# Nanobody design against a Mycobacterium tuberculosis biotinyl-binding domain

The target is the biotinyl-binding domain of the biotin-dependent 3-methylcrotonyl-coenzyme A carboxylase alpha1 subunit from Mycobacterium tuberculosis.

Target sequence: HRAVGARPAEVVSPMPGSVIAVQVESGSQISAGDVVVVVEAMKMEHSLEAPVSGRVQVLVSVGDQVKVEQVLARIK

Starting nanobody, numbered sequentially rather than by an antibody scheme: EVQLVESGGGLVQPGGSLTLSCAASGFTFSNYEMAWYRQAPGKKRELVAYIGTEGVTRYMKSVKGRFTISRDNAKNSVYLQMNSLRAEDTAVYYCAAESQPTNDAYWGQGTLVTVSS

In silico complex, binder last:
Amino acid sequence: HRAVGARPAEVVSPMPGSVIAVQVESGSQISAGDVVVVVEAMKMEHSLEAPVSGRVQVLVSVGDQVKVEQVLARIK
Amino acid sequence: EVQLVESGGGLVQPGGSLTLSCAASGFTFSNYEMAWYRQAPGKKRELVAYIGTEGVTRYMKSVKGRFTISRDNAKNSVYLQMNSLRAEDTAVYYCAAESQPTNDAYWGQGTLVTVSS
Repeated sequence: HRAVGARPAEVVSPMPGSVIAVQVESGSQISAGDVVVVVEAMKMEHSLEAPVSGRVQVLVSVGDQVKVEQVLARIK
Repeated sequence: EVQLVESGGGLVQPGGSLTLSCAASGFTFSNYEMAWYRQAPGKKRELVAYIGTEGVTRYMKSVKGRFTISRDNAKNSVYLQMNSLRAEDTAVYYCAAESQPTNDAYWGQGTLVTVSS
């Protein structure tokens, strides 16, 4: 059986792009479905939502260039 | 003149398969990341699948395991193999291309996929 640890849920970028907004404050309590980071790619905004409720740790800032599958935030 | 031309859309029954193609011209294809997006009636356009210049792929959750994106740089083409199709996959599918250094982005006109009994 695979061990299921208490890993934080992650908000990841689906593709390379630029962070154009961070909609939450790092360390705050957020709800599932809240937009955490907005990434621009293909000249479209991609609003990246929290998969679960919890305390968010934001790992990026507006203006950052991000790579595919880069973790942008973790939620404990 | 930059062109992205999608083809392969059509009517298919649930559980069926389709392969979409996107033929690109007017830019150096191998330098561009490629993606498929879709837009269902009354909904926002959403990313379906991504493929990078070096072949890294990413899929939206609802299609992972059913759809496969691929590219053939010799043919300036990107493909979307769609298996186990469901009614919720009904949408216009768009091909998009982007080069990060230049921030150039291009979009095709779309091809309609209808999944219905």

All structures and binding effects described here are computed predictions, not measurements.

## Round 1: E to M at position 98

Binder E98, in CDR3, rests against target M42 and hydrogen bonds to its backbone. Where methionine replaces it, predicted affinity drops, and the starting design remains the parent sequence.

M98 touches target M15, P16 and M42, but both it and binder W107 lack the earlier hydrogen bonds to the M42 backbone. Extra nonpolar contact apparently does not repay that loss.

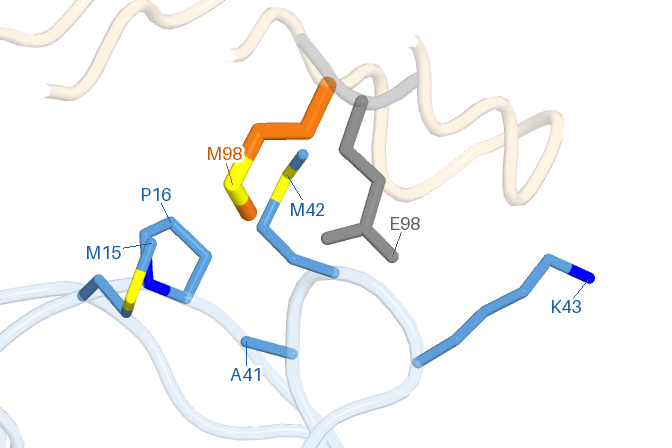
E to M at position 98, with the old side chain gray, the new one orange, and target M15, P16 and M42 among the blue residues. Each close-up shows one of several predicted models, with close polar atoms joined by dashes; only those that persist from model to model count as bonds in the text.

## Round 2: T to P at position 57, E to Y at position 98, Q to E at position 100

Binder T57, in CDR2, grazes target E69, while in CDR3 E98 holds target M42 and Q100 touches target P16. These substitutions put predicted binding far below the parent sequence, which stays.

The variant cannot be placed reliably on the target, so contacts offer no explanation and no single substitution can be blamed.

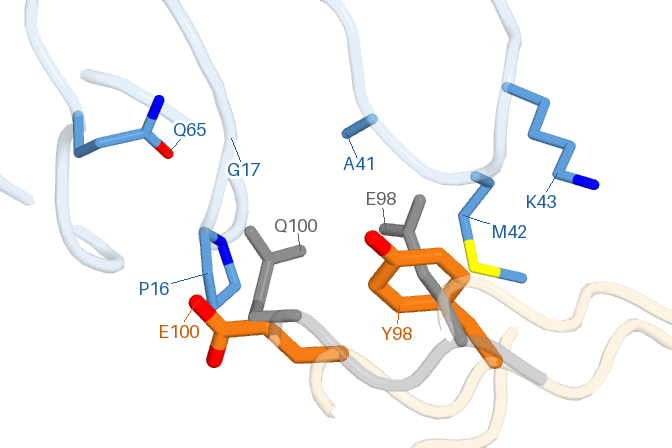
E to Y at position 98 and Q to E at position 100, near target P16, M42 and Q65.

## Round 3: E to D at position 33

Binder E33, in CDR1, lies against target P16. The modelled effect of shortening it is improved binding, and D33 enters the parent sequence.

D33 only brushes target P16 and M42, while binder R58 gains contact with target V68 and a salt bridge to target E69. Drawing a carboxylate back from a nonpolar patch may reduce the cost of stripping away its water.

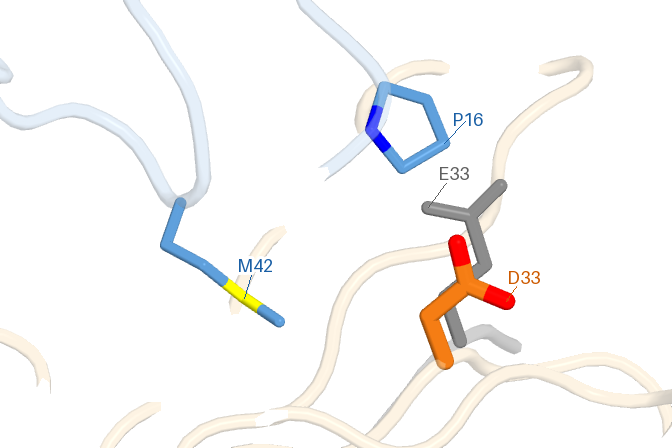
E to D at position 33, beside target P16 and M42.

## Round 4: E to Y at position 98

Tyrosine alone now replaces binder E98, the partner of the target M42 backbone. This variant is predicted to bind much less strongly and is set aside.

Y98 still touches target M42 but makes no hydrogen bond to it. Binder Q100 gains a bond to target Q65, while binder L47 and R58 lose packing. The bulky ring probably shifts how the nanobody sits.

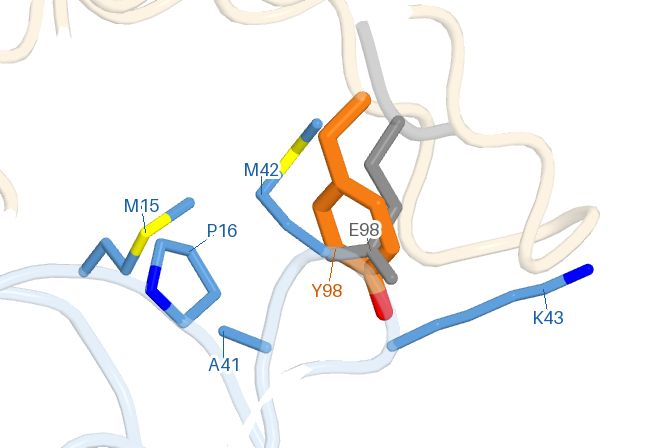
E to Y at position 98, among target M15, P16 and M42.

## Round 5: E to D at position 98

Aspartate shortens binder E98, at target M42, by one methylene while keeping its charge. The expectation is that this weakens binding, so E98 stays.

D98 retains both the packing and the backbone hydrogen bond, and binder N103 gains contact with target K43. These contacts do not explain the decline, though glutamate's reach may allow better geometry.

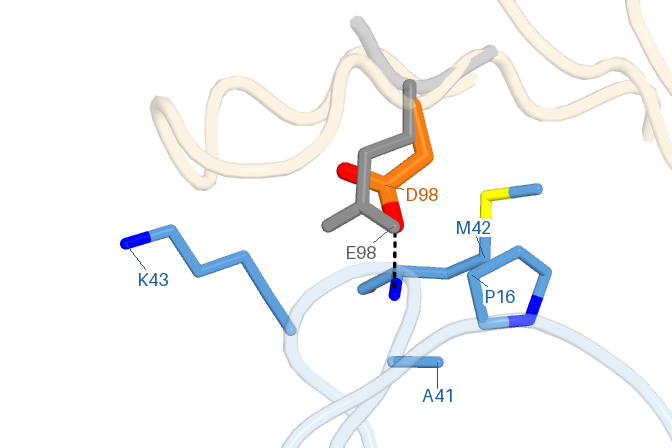
E to D at position 98, near target A41, M42 and K43.

## Round 6: Q to G at position 100

Consider glycine in place of binder Q100, which leans on target P16. It makes little difference to predicted binding, and the parent sequence keeps Q100.

G100 has no stable target contact, and binder R58 loses its salt bridge, while binder A96 and W107 gain packing against target M42. Either these changes offset each other or the glutamine contributes little.

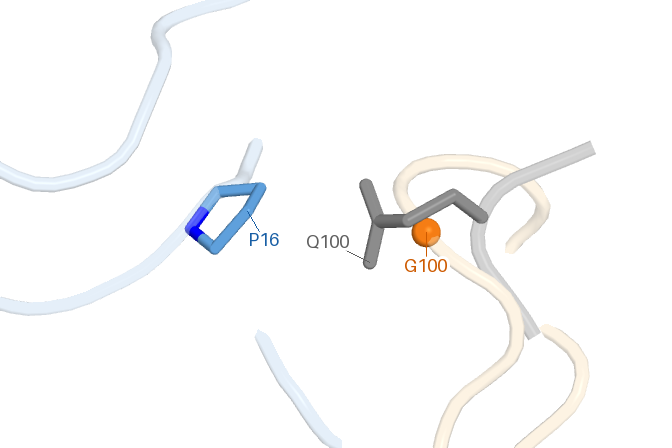
Q to G at position 100, beside target P16.

## Round 7: Y to L at position 50, E to K at position 98, A to W at position 105

Binder Y50, in CDR2, covers target M15, P16 and V68. In CDR3, E98 bonds to target M42, and A105 touches target M42 and K43. Where all three are replaced, computed affinity falls steeply, and none is kept.

No dependable binding arrangement emerges. The lost ring, reversed charge and added bulk could each contribute.

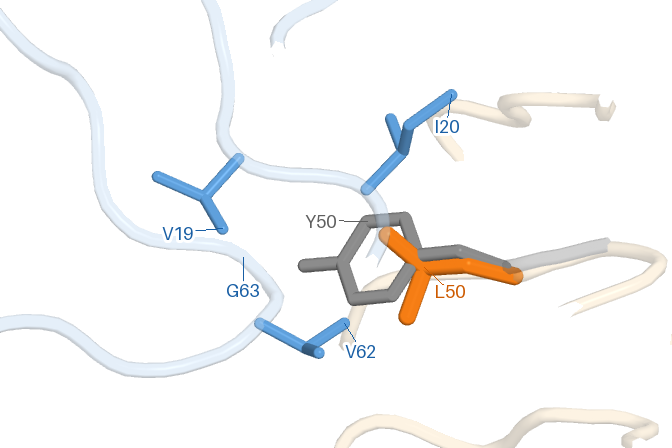
Y to L at position 50, with the old binder overlaid on the new pose near target V19, I20, V62 and G63.

## Round 8: R to H at position 58

Binder R58, in CDR2, touches target V68 and forms a salt bridge with target E69. With histidine here, predicted binding is up, and H58 joins D33 in the parent sequence.

H58 lies against target P14 and E69 and hydrogen bonds to the latter. A compact ring against proline plausibly suits this site better than a long, flexible cation.

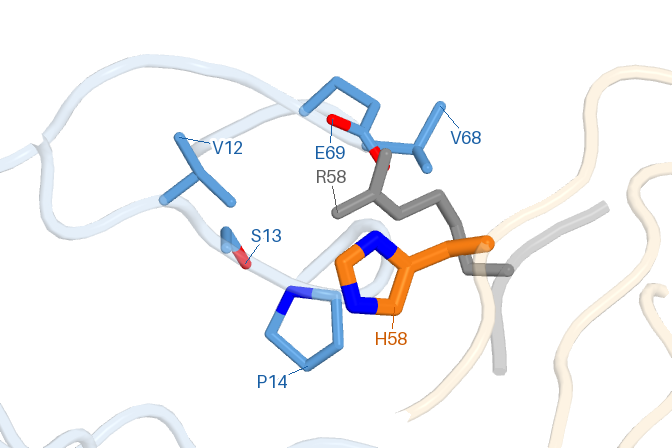
R to H at position 58, near target P14, V68 and E69.

## Round 9: E to Y at position 98

Tyrosine again replaces binder E98 at target M42, now with H58 present. The modelled effect is sharply reduced binding, and E98 remains.

Y98 touches target M15 and M42, but the M42 backbone loses its hydrogen bonds to binder positions 98 and 107. Tyrosine seems to fit poorly with either residue at binder position 58.

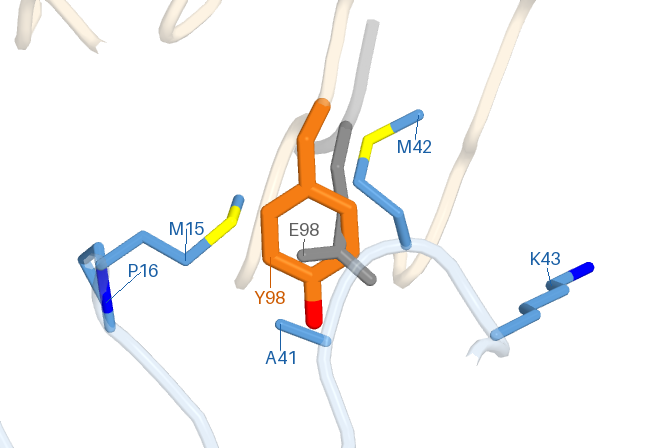
E to Y at position 98, with target M15, P16 and M42.

## Round 10: Y to H at position 50

Histidine puts a smaller ring where binder Y50 spans target M15, P16 and V68. The variant is expected to bind far less strongly and is dropped.

Of those partners, H50 keeps only M15, and binder K61 comes near the like-charged target R2. Tyrosine's broader face is probably needed to cover this nonpolar patch.

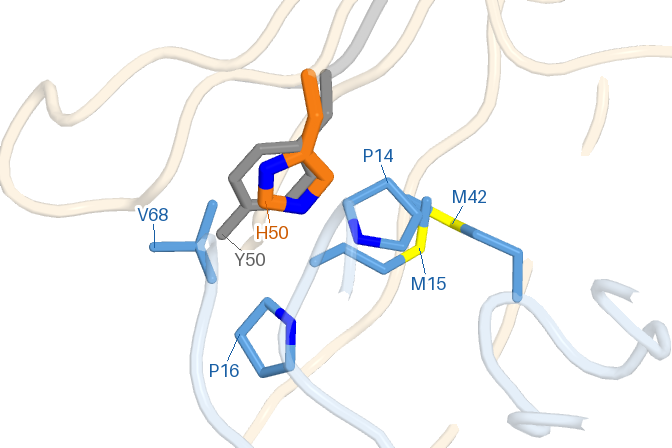
Y to H at position 50, facing target M15, P16 and V68.

## Round 11: N to D at position 31, H to Y at position 58, Q to L at position 100

Binder N31, in CDR1, has no lasting target contact, H58 meets target P14 and E69, and Q100 meets target P16. The prediction is that these substitutions leave binding about unchanged, so the parent sequence stands.

D31 stays uninvolved, L100 keeps the proline contact, and Y58 keeps the packing without the hydrogen bond. Preserved packing may explain the tie.

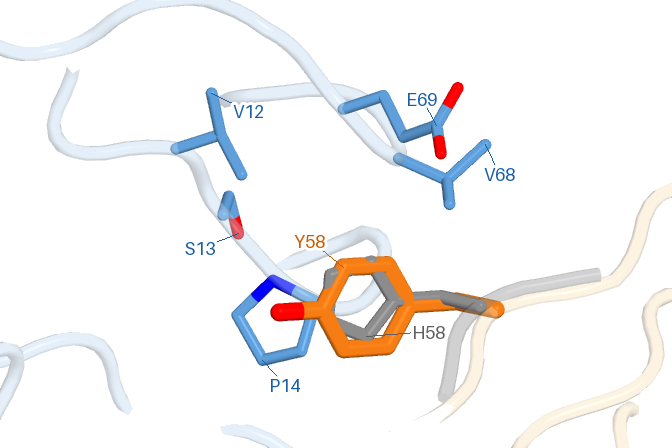
H to Y at position 58, near target P14, V68 and E69.

## Round 12: H to Y at position 58

Now take tyrosine alone in place of binder H58, which touches target P14 and bonds to target E69. It scarcely changes predicted binding, and H58 is retained.

Y58 keeps only the P14 contact, while binder CDR3 gains packing against target A41 and M42. This suggests that the ring matters more than its hydrogen bond.

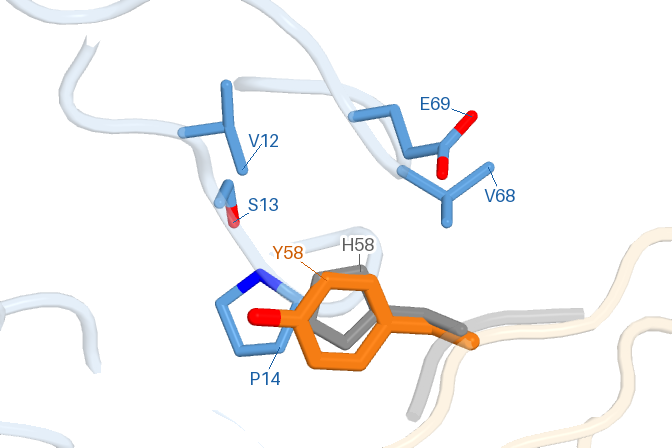
H to Y at position 58, beside target S13, P14 and E69.

## Round 13: V to W at position 56, A to I at position 96, E to V at position 98

Binder V56, in CDR2, touches target V68. In CDR3, A96 skims target M42 and E98 bonds to its backbone. Where these substitutions are combined, predicted affinity plunges, and the parent sequence is unchanged.

The variant's placement is too uncertain to read contacts. Losing E98 is a plausible cause, given earlier rounds, but is not isolated here.

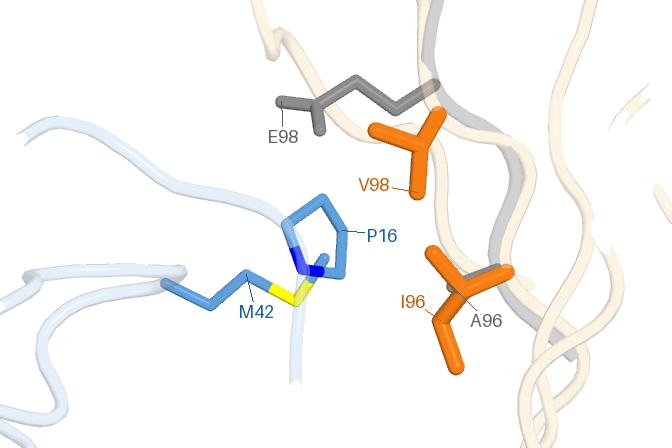
E to V at position 98 and A to I at position 96, with the old binder overlaid on the new pose near target P16 and M42.

## Round 14: H to G at position 58

Glycine removes the binder ring that meets target P14 and E69. With this substitution, computed binding is far down, so H58 stays.

G58 hardly reaches target P14, V68 or E69, and binder W107 loses its bond to the target M42 backbone. A new salt bridge from binder K64 to target E69 apparently cannot make up for the missing ring.

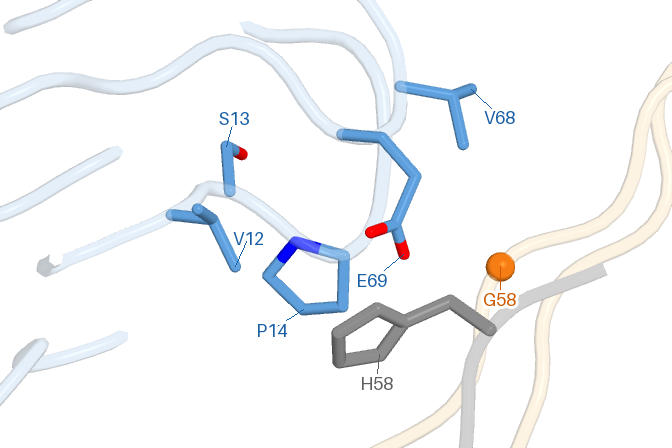
H to G at position 58, near target P14, V68 and E69.

## Round 15: V to R at position 56, H to Y at position 58, P to A at position 101

Binder V56 touches target V68, H58 meets target P14 and E69, and P101, in CDR3, has no consistent partner. The modelled effect is slightly improved binding, and all three substitutions are carried forward.

R56 keeps the V68 contact and adds a salt bridge to target E69. Y58 rests against target P14 and E69, while A101 remains uninvolved. The salt bridge may help, but no variant isolates it.

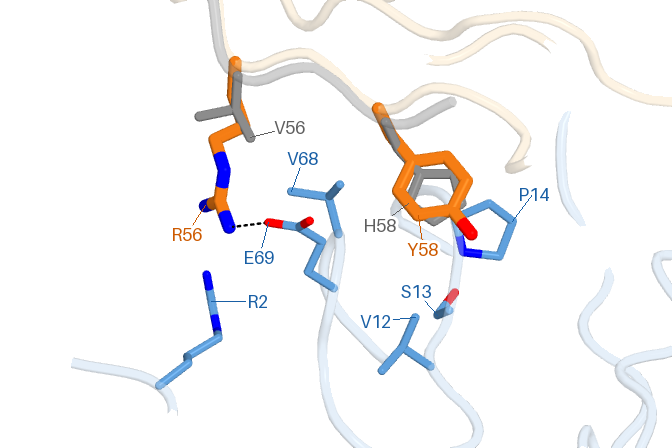
H to Y at position 58 and V to R at position 56, near target P14, V68 and E69.

## The resulting design and what the target favors

The round 15 design is the best overall and is predicted to bind far better than the start. It carries E to D at position 33, V to R at position 56, R to Y at position 58 and P to A at position 101, and its interface is modelled with confidence.

Final sequence: EVQLVESGGGLVQPGGSLTLSCAASGFTFSNYDMAWYRQAPGKKRELVAYIGTEGRTYYMKSVKGRFTISRDNAKNSVYLQMNSLRAEDTAVYYCAAESQATNDAYWGQGTLVTVSS

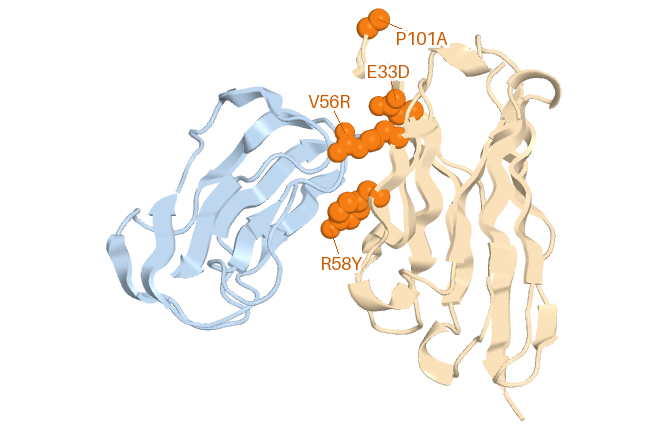
The whole final complex, with the target pale blue, the binder pale orange and side chains that differ from the start as orange spheres.

The predictions favor glutamate at binder position 98, bonded to the target M42 backbone, and tyrosine at position 50, across target M15, P16 and V68. They also favor a histidine or tyrosine ring at binder position 58, against target P14, and aspartate over glutamate at position 33. Binder R56, paired with target E69, has support only in combination, while binder position 100 appears tolerant.

The binder framework supplies much of the remaining interface, although no round tests it. Y37, R45 and W107 gather around target M44, Y37 bonds to target H46, W107 bonds to the target M42 backbone, and L47 covers target P14 and M15.

On the binder, the predictions argue against histidine at position 50, glycine at position 58 and every tested replacement of E98, even aspartate.